# Helices on a Kinase Surface: A Case Study in Molecular Recognition

An accessible methionine near the end of the target chain is the most distinctive feature of this site, a flexible, nonpolar side chain with charged neighbors. The target is GTP-dependent dephospho-CoA kinase from an Altiarchaeales archaeon, an enzyme that uses GTP to complete coenzyme A. The binder is a 66-residue minibinder of three helices. All structures here, and every gain, loss or tie, are computed estimates, not measurements.

Target sequence: MYILPEELRKELKKPLGKLIKDEKELKSELEGKSGLEIITIGDKVSETLLKLGMKPKLVIYDKRIMRNYVGTLPEISSYEATLVKVENQRGTISDEALRAIKDAISSKDRIKIEVQGEEDLLTLIAIHFSNNDTLVFYGQPNEGIVMIKVDAEIKEKVKSILRCMENGDKDN

Starting binder sequence: QELTKEERERRFEEALAEAVAIIASNLSKLEKFRRNRDAIDRAGLSGGWLITLIFKAFSVVKARRQ

The methionine is Met165 of the target. In the starting model, binder residues Ile23, Lys29, Lys32, Phe33 and Ile54 all touched it. Beside it, binder Phe55 lay among target Leu16, Leu124, Ile154, Lys157 and Ile161, while binder Ile51 met Leu121, Thr123, Leu124 and Tyr138. Charged pairs ringed this nonpolar center: binder Arg37 with target Glu118 and Asp120, and binder Arg8 with target Glu143. Each candidate below was built on the best design so far, called the incumbent.

1. The first candidate carried two mutations, N36M on helix 2 and S59D on helix 3. Asn36 had only grazed target Met165, while Ser59 hydrogen-bonded to target Glu11. Together the mutations were predicted to improve binding, and both were carried forward. Met36 now lay against Met165, and Asp59 formed a salt bridge with target Lys157, though it also sat near the like-charged Glu11. Added nonpolar contact and a new charge pair may both have helped; the result cannot be divided between them.

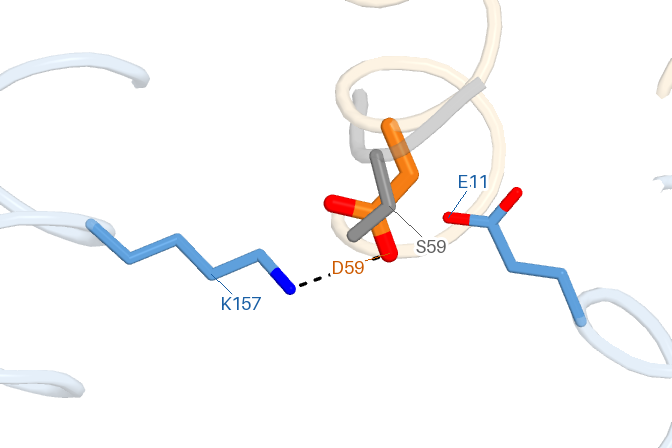
S59D on the binder, with the old side chain in gray, the new one in orange and target residues Glu11 and Lys157 in blue. The close-ups each come from a single predicted structure, whose polar contacts are dashed; the text counts only contacts that most of the models share.

2. The mutation T52L changed a helix 3 residue whose side chain hydrogen-bonded to target Tyr138 and Gln140. This candidate was superior to the incumbent by the score and replaced it, so Leu52 joined Met36 and Asp59. The two hydrogen bonds were gone, and Leu52 rested against target Pro15 and Leu16 instead. Elsewhere, binder Glu13, Leu30 and Arg37 gained contacts with target Arg9, Thr92 and Glu118. A nonpolar side chain probably suits the proline and leucine better than threonine did.

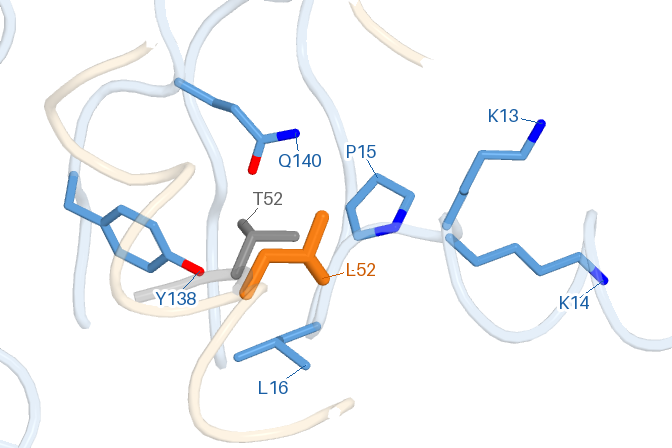
T52L on the binder, with target residues Lys13, Lys14, Pro15, Leu16, Tyr138 and Gln140.

3. Next came S28A, in the loop before helix 2, together with K56F on helix 3. Ser28 only grazed target Met165; Lys56 hydrogen-bonded through its side chain to the backbone of target Glu11 and Lys14 and touched Leu12. The pair was predicted to impair binding severely, and the incumbent stayed. The model did not settle on a reliable placement, so no new contacts can be read. Loss of the lysine's polar contacts is a plausible cause, but the two mutations were not separated.

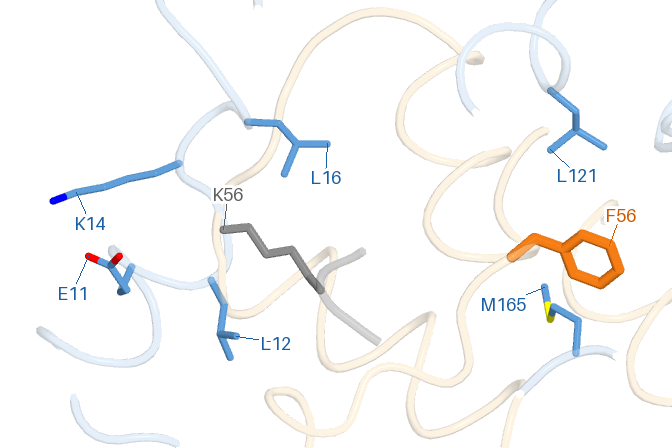
K56F laid onto the earlier design's pose, with target residues Glu11, Leu12, Lys14, Leu16, Leu121 and Met165.

4. The mutation T4S altered a residue in the loop leading into helix 1, where Thr4 had no lasting contact with the target. Predicted binding was essentially unchanged, and the mutation was not adopted. Ser4 made no lasting contact either. Swapping one small hydroxyl-bearing residue for another, away from the interface, would be expected to matter little.

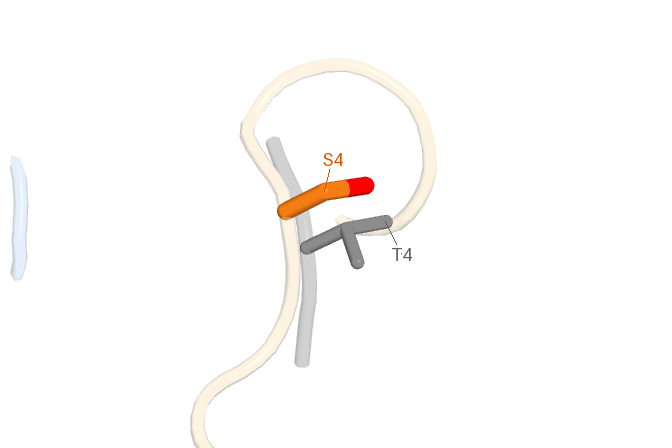
T4S on the binder, with no target residue close enough to be drawn.

5. L30V shortened a nonpolar side chain on helix 2. Leu30 had lain against target Thr92. By the score this candidate was level with the incumbent, which was kept. Val30, being smaller, held no steady contact with the target, so the touch on Thr92 was probably worth little to the predicted affinity.

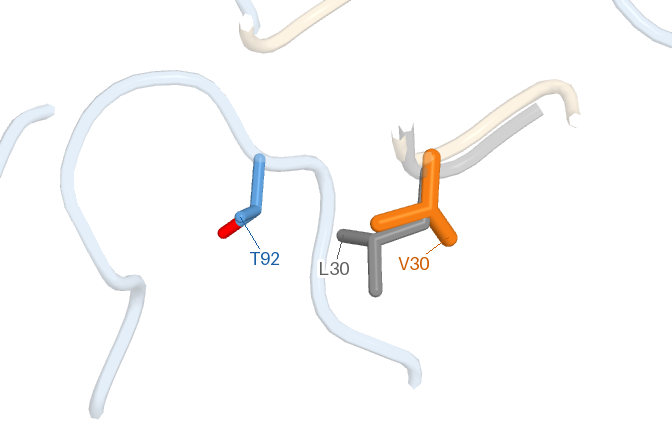
L30V on the binder, with target residue Thr92.

6. L52I returned to helix 3, where Leu52 touched target Pro15 and Leu16. The candidate was predicted to diminish binding and was set aside. Ile52 kept Leu16 but lost Pro15. Binder Ile51 gained a contact with Leu16, yet hydrogen bonds from binder Gly48 to target Gly139 and from binder Trp49 to the backbone of target Pro141 disappeared, as did the contact between binder Arg37 and target Glu118. Leucine and isoleucine are equally greasy isomers, so side-chain shape, not polarity, is the likelier reason.

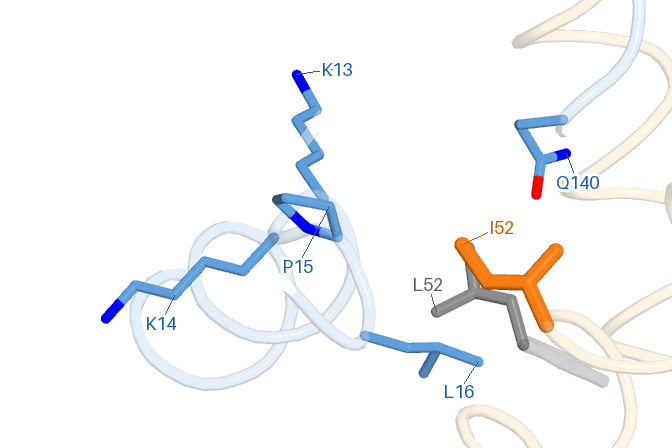
L52I on the binder, with target residues Lys13, Lys14, Pro15, Leu16 and Gln140.

7. This candidate paired L27W, in the loop before helix 2, with L52Y on helix 3. Leu27 merely brushed target Met165, and Leu52 held its place against Pro15 and Leu16. The combination was inferior to the incumbent by the score. Trp27 did no more than brush Met165. Tyr52 kept Leu16 and hydrogen-bonded to the backbone of target Leu12, but Pro15 was lost, along with binder Glu13's contact with target Arg9 and salt bridge to Lys13. The larger, more polar tyrosine may fit this nonpolar spot less well, although Trp27 could share the blame.

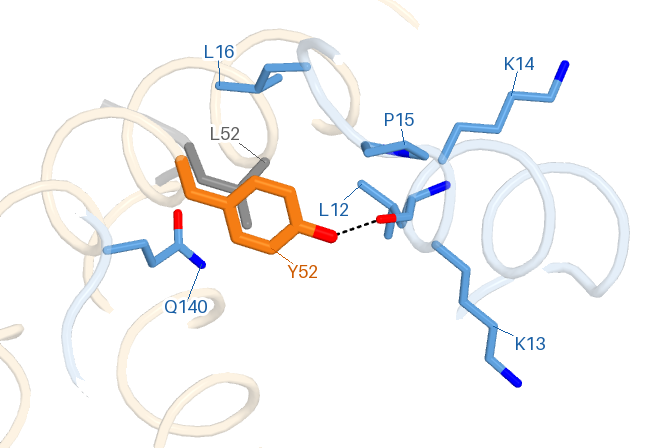
L52Y on the binder, with target residues Leu12, Lys13, Lys14, Pro15, Leu16 and Gln140.

8. K32Q on helix 2 was combined with R64S near the end of helix 3. Lys32 hydrogen-bonded to the backbone of target Cys164 and lay against Met165; Arg64 hardly met target Tyr2. Together they were predicted to impair binding, and neither was kept. Gln32 and Ser64 both lacked steady target contacts. Binder Lys29 lost its salt bridge with target Glu166, and Leu30 and Phe33 lost contacts with Thr92 and Leu124, while Lys29 gained Cys164 and Ile51 gained Leu121. The shorter, uncharged glutamine probably replaces Lys32 poorly, but the pair leaves this unproven.

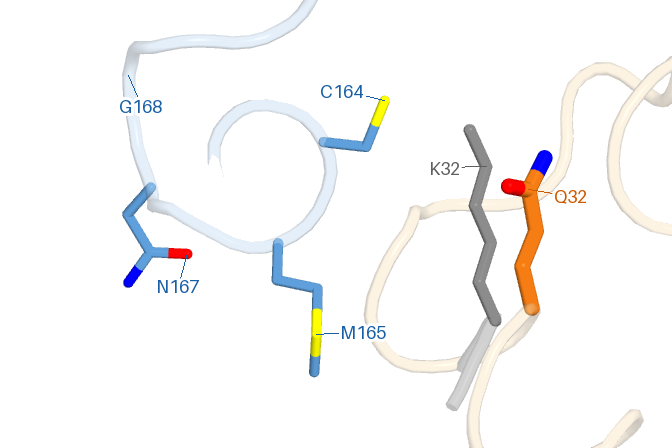
K32Q on the binder, with target residues Cys164, Met165, Asn167 and Gly168.

9. E2H exchanged an acidic residue near the start of the binder, one that hydrogen-bonded to target Asn142. The candidate and the incumbent were predicted to bind about equally well, and Glu2 stayed. His2 made no steady contact, which suggests that the hydrogen bond to Asn142 added little.

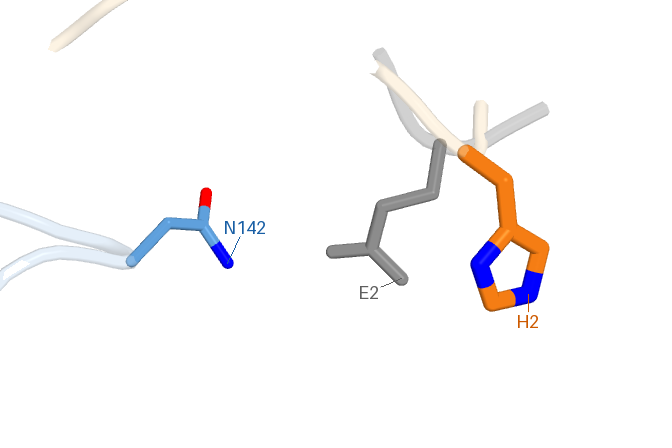
E2H on the binder, with target residue Asn142.

10. R8I, on helix 1, replaced an arginine that touched target Asn142 and formed a salt bridge with Glu143. Its predicted effect on binding was neutral, and the incumbent was retained. Ile8 still touched Asn142 but, having no charge, could not pair with Glu143. That salt bridge therefore seems to have carried little weight in the prediction.

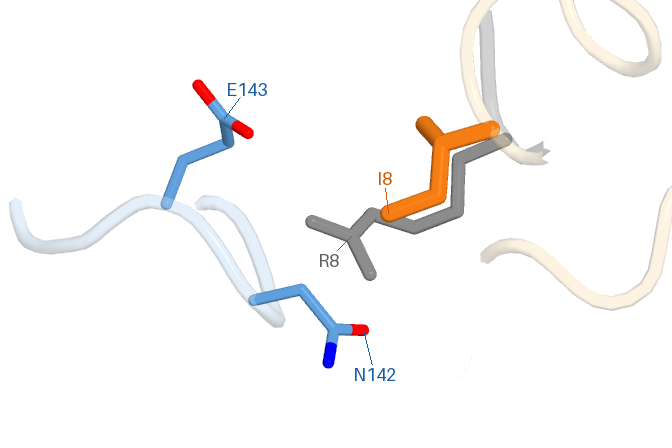
R8I on the binder, with target residues Asn142 and Glu143.

11. E13Q on helix 1 came with R64Y on helix 3. Glu13 touched and formed salt bridges with target Arg9 and Lys13, while Arg64 made only slight contact with Tyr2. The score barely separated this candidate from the incumbent, which remained in place. Gln13 had no steady partner; Tyr64 did settle against Tyr2, and binder Leu52 lost Pro15. Either both mutations mattered little or their effects offset each other, and the contacts do not say which.

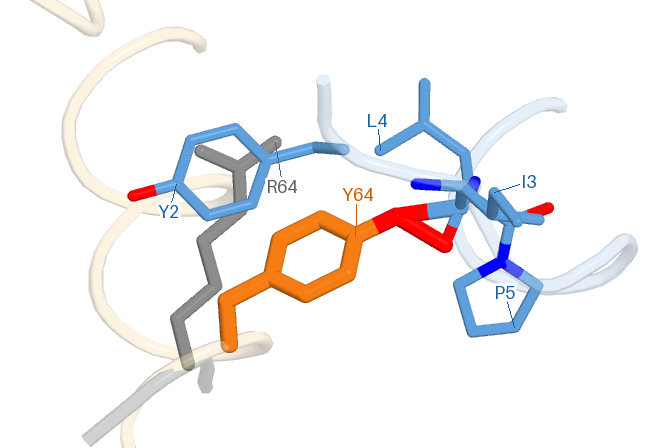
R64Y on the binder, with target residues Tyr2, Ile3, Leu4 and Pro5.

12. K29R kept a positive charge on helix 2, where Lys29 touched target Met165 and Glu166 and formed a salt bridge with the latter. No clear change in binding was predicted, so Lys29 was retained. Arg29 still touched both residues, and its backbone hydrogen-bonded to that of Met165, but the salt bridge was no longer seen. Binder Glu13 also lost its contact with target Arg9. Similar size and equal charge may account for the tie.

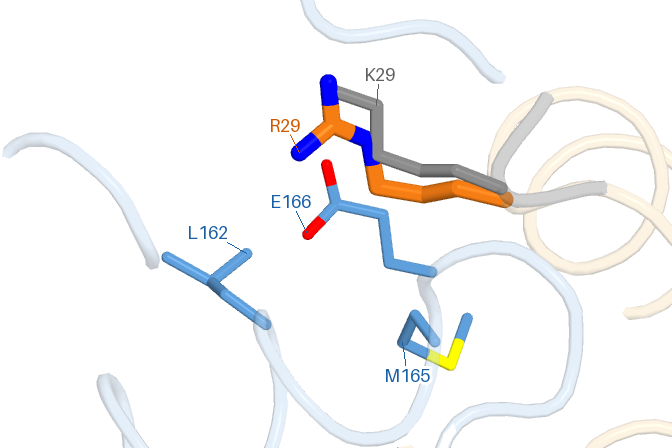
K29R on the binder, with target residues Leu162, Met165 and Glu166.

13. E13D tested the helix 1 acid alone. Glu13 was paired with target Arg9 and Lys13. The resulting candidate was predicted to match the incumbent, and the mutation was not carried forward. Asp13, one carbon shorter, held neither partner steadily. The lost salt bridges, at the edge of the interface, were apparently not essential.

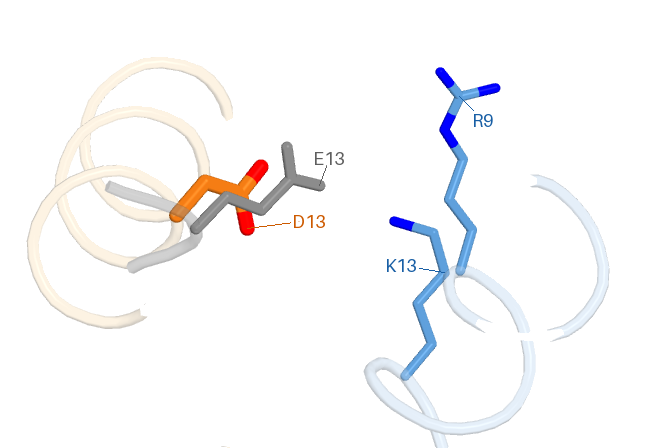
E13D on the binder, with target residues Arg9 and Lys13.

14. R37K and D38E were neighboring mutations on helix 2. Arg37 formed a salt bridge with target Glu118 and touched Arg90 and Gly91, while Asp38 formed one with Arg90. Predicted binding held steady, and the incumbent stood. Lys37 kept Glu118 and also paired with Asp120; Glu38 only skimmed Arg90. Since both mutations preserved charge, a small combined effect is unsurprising.

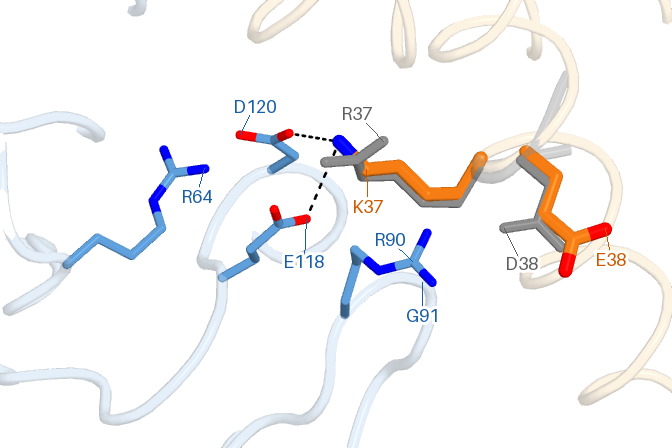
R37K and D38E on the binder, with target residues Arg64, Arg90, Gly91, Glu118 and Asp120.

15. I51K placed a charged side chain on helix 3, where Ile51 touched target Thr123, Leu124 and Tyr138. The mutation was predicted to diminish binding drastically, and Ile51 was kept. No dependable placement emerged, so the new contacts are unknown. Burying a lysine's charge among largely nonpolar surroundings is the probable problem.

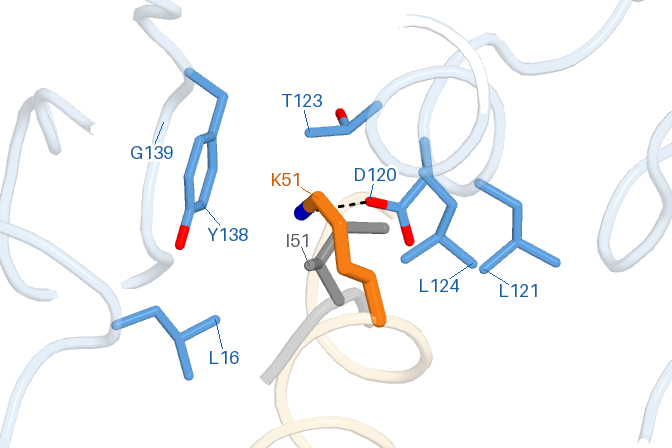
I51K on the binder, with target residues Leu16, Asp120, Leu121, Thr123, Leu124, Tyr138 and Gly139.

16. F58Y added a hydroxyl group to a helix 3 ring that touched target Lys157, Ser160, Ile161 and Cys164. Binding was predicted to be much the same, and Phe58 remained. Tyr58 touched the same four residues. The shared aromatic ring probably explains the tie, with the hydroxyl tolerated but not rewarded.

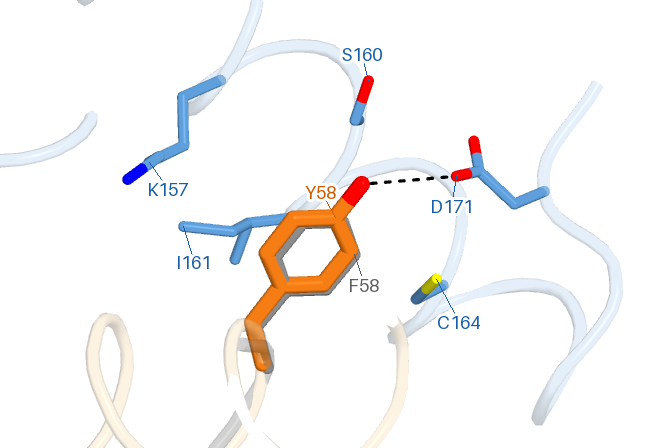
F58Y on the binder, with target residues Lys157, Ser160, Ile161, Cys164 and Asp171.

17. R37K appeared again, now with F55R on helix 3. Arg37 paired with target Glu118; Phe55 touched Leu16, Leu124, Ile154, Lys157, Val158 and Ile161. The candidate was inferior by the score and was dropped. Lys37 paired with Glu118 and Asp120. Arg55 kept Leu16 and hydrogen-bonded to the backbone of Pro15, but lost the other nonpolar contacts and sat near the like-charged Lys157. Replacing an aromatic ring with a charge is the likelier cause, since R37K had been harmless beside D38E, though it was never tested alone.

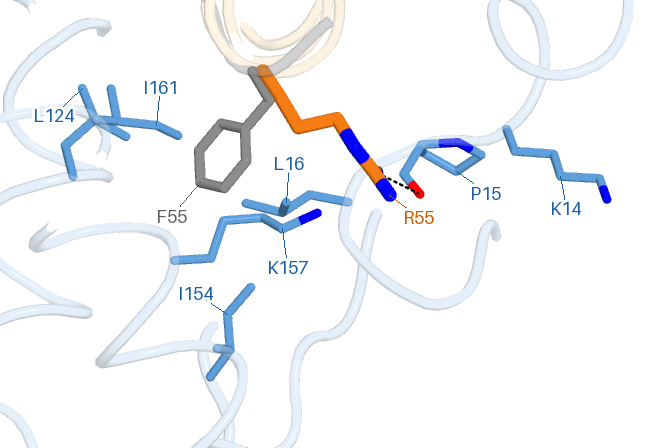
F55R on the binder, with target residues Lys14, Pro15, Leu16, Leu124, Ile154, Lys157 and Ile161.

18. K29A trimmed the helix 2 lysine that touched target Met165 and Glu166 and formed a salt bridge with Glu166. The candidate was on a par with the incumbent in predicted binding, and Lys29 stayed. Ala29 still touched both residues, and binder Ile23 gained Met165. As with K29R, the salt bridge appeared dispensable.

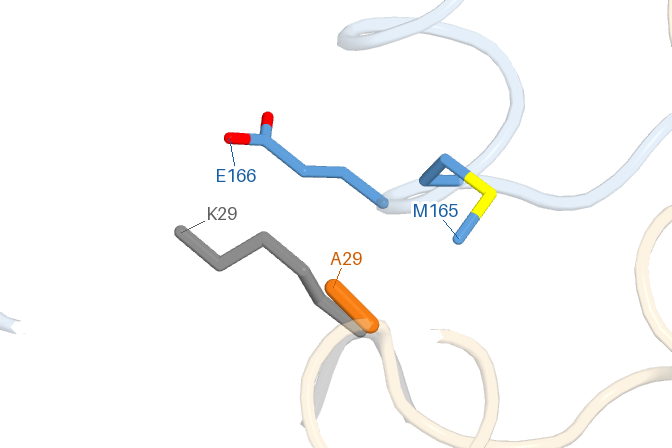
K29A on the binder, with target residues Met165 and Glu166.

The overall best was therefore the design from the second candidate, which carried N36M, T52L and S59D. It was predicted to bind far better than the starting design.

Final binder sequence: QELTKEERERRFEEALAEAVAIIASNLSKLEKFRRMRDAIDRAGLSGGWLILLIFKAFDVVKARRQ

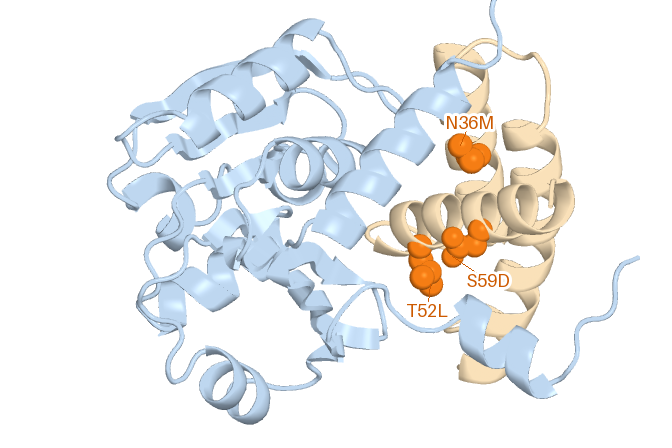
The whole final complex, with the target in pale blue, the binder in pale orange and the side chains that differ from the start as orange spheres.

What this target wants, as far as the predictions show, is a nonpolar helix 3 set against its own nonpolar surface. Position 51 needs a nonpolar side chain facing target Thr123, Leu124 and Tyr138; lysine there was the clearest single mutation to avoid. Position 52 favored leucine against Pro15 and Leu16: threonine and isoleucine scored lower, as did tyrosine, though only alongside L27W. Position 55 probably needs its phenylalanine among Leu124, Ile154 and Ile161, and position 58 accepted either phenylalanine or tyrosine.

Polar side chains appear to matter where they reach the target's backbone. Lys56, facing Glu11 and Lys14, and Lys32, facing Cys164, are best kept, with the caution that each was changed only together with another residue. Met36 against Met165 and Asp59 opposite Lys157 were favored as a pair, so their separate worth is unknown.

Charged contacts around the rim were more forgiving. Changes at positions 2, 8, 13 and 29 cost little even when a hydrogen bond or salt bridge vanished, and position 30 tolerated a smaller nonpolar residue. The predictions thus favor protecting the nonpolar center first, keeping charge out of it, and treating salt bridges at the edge as optional.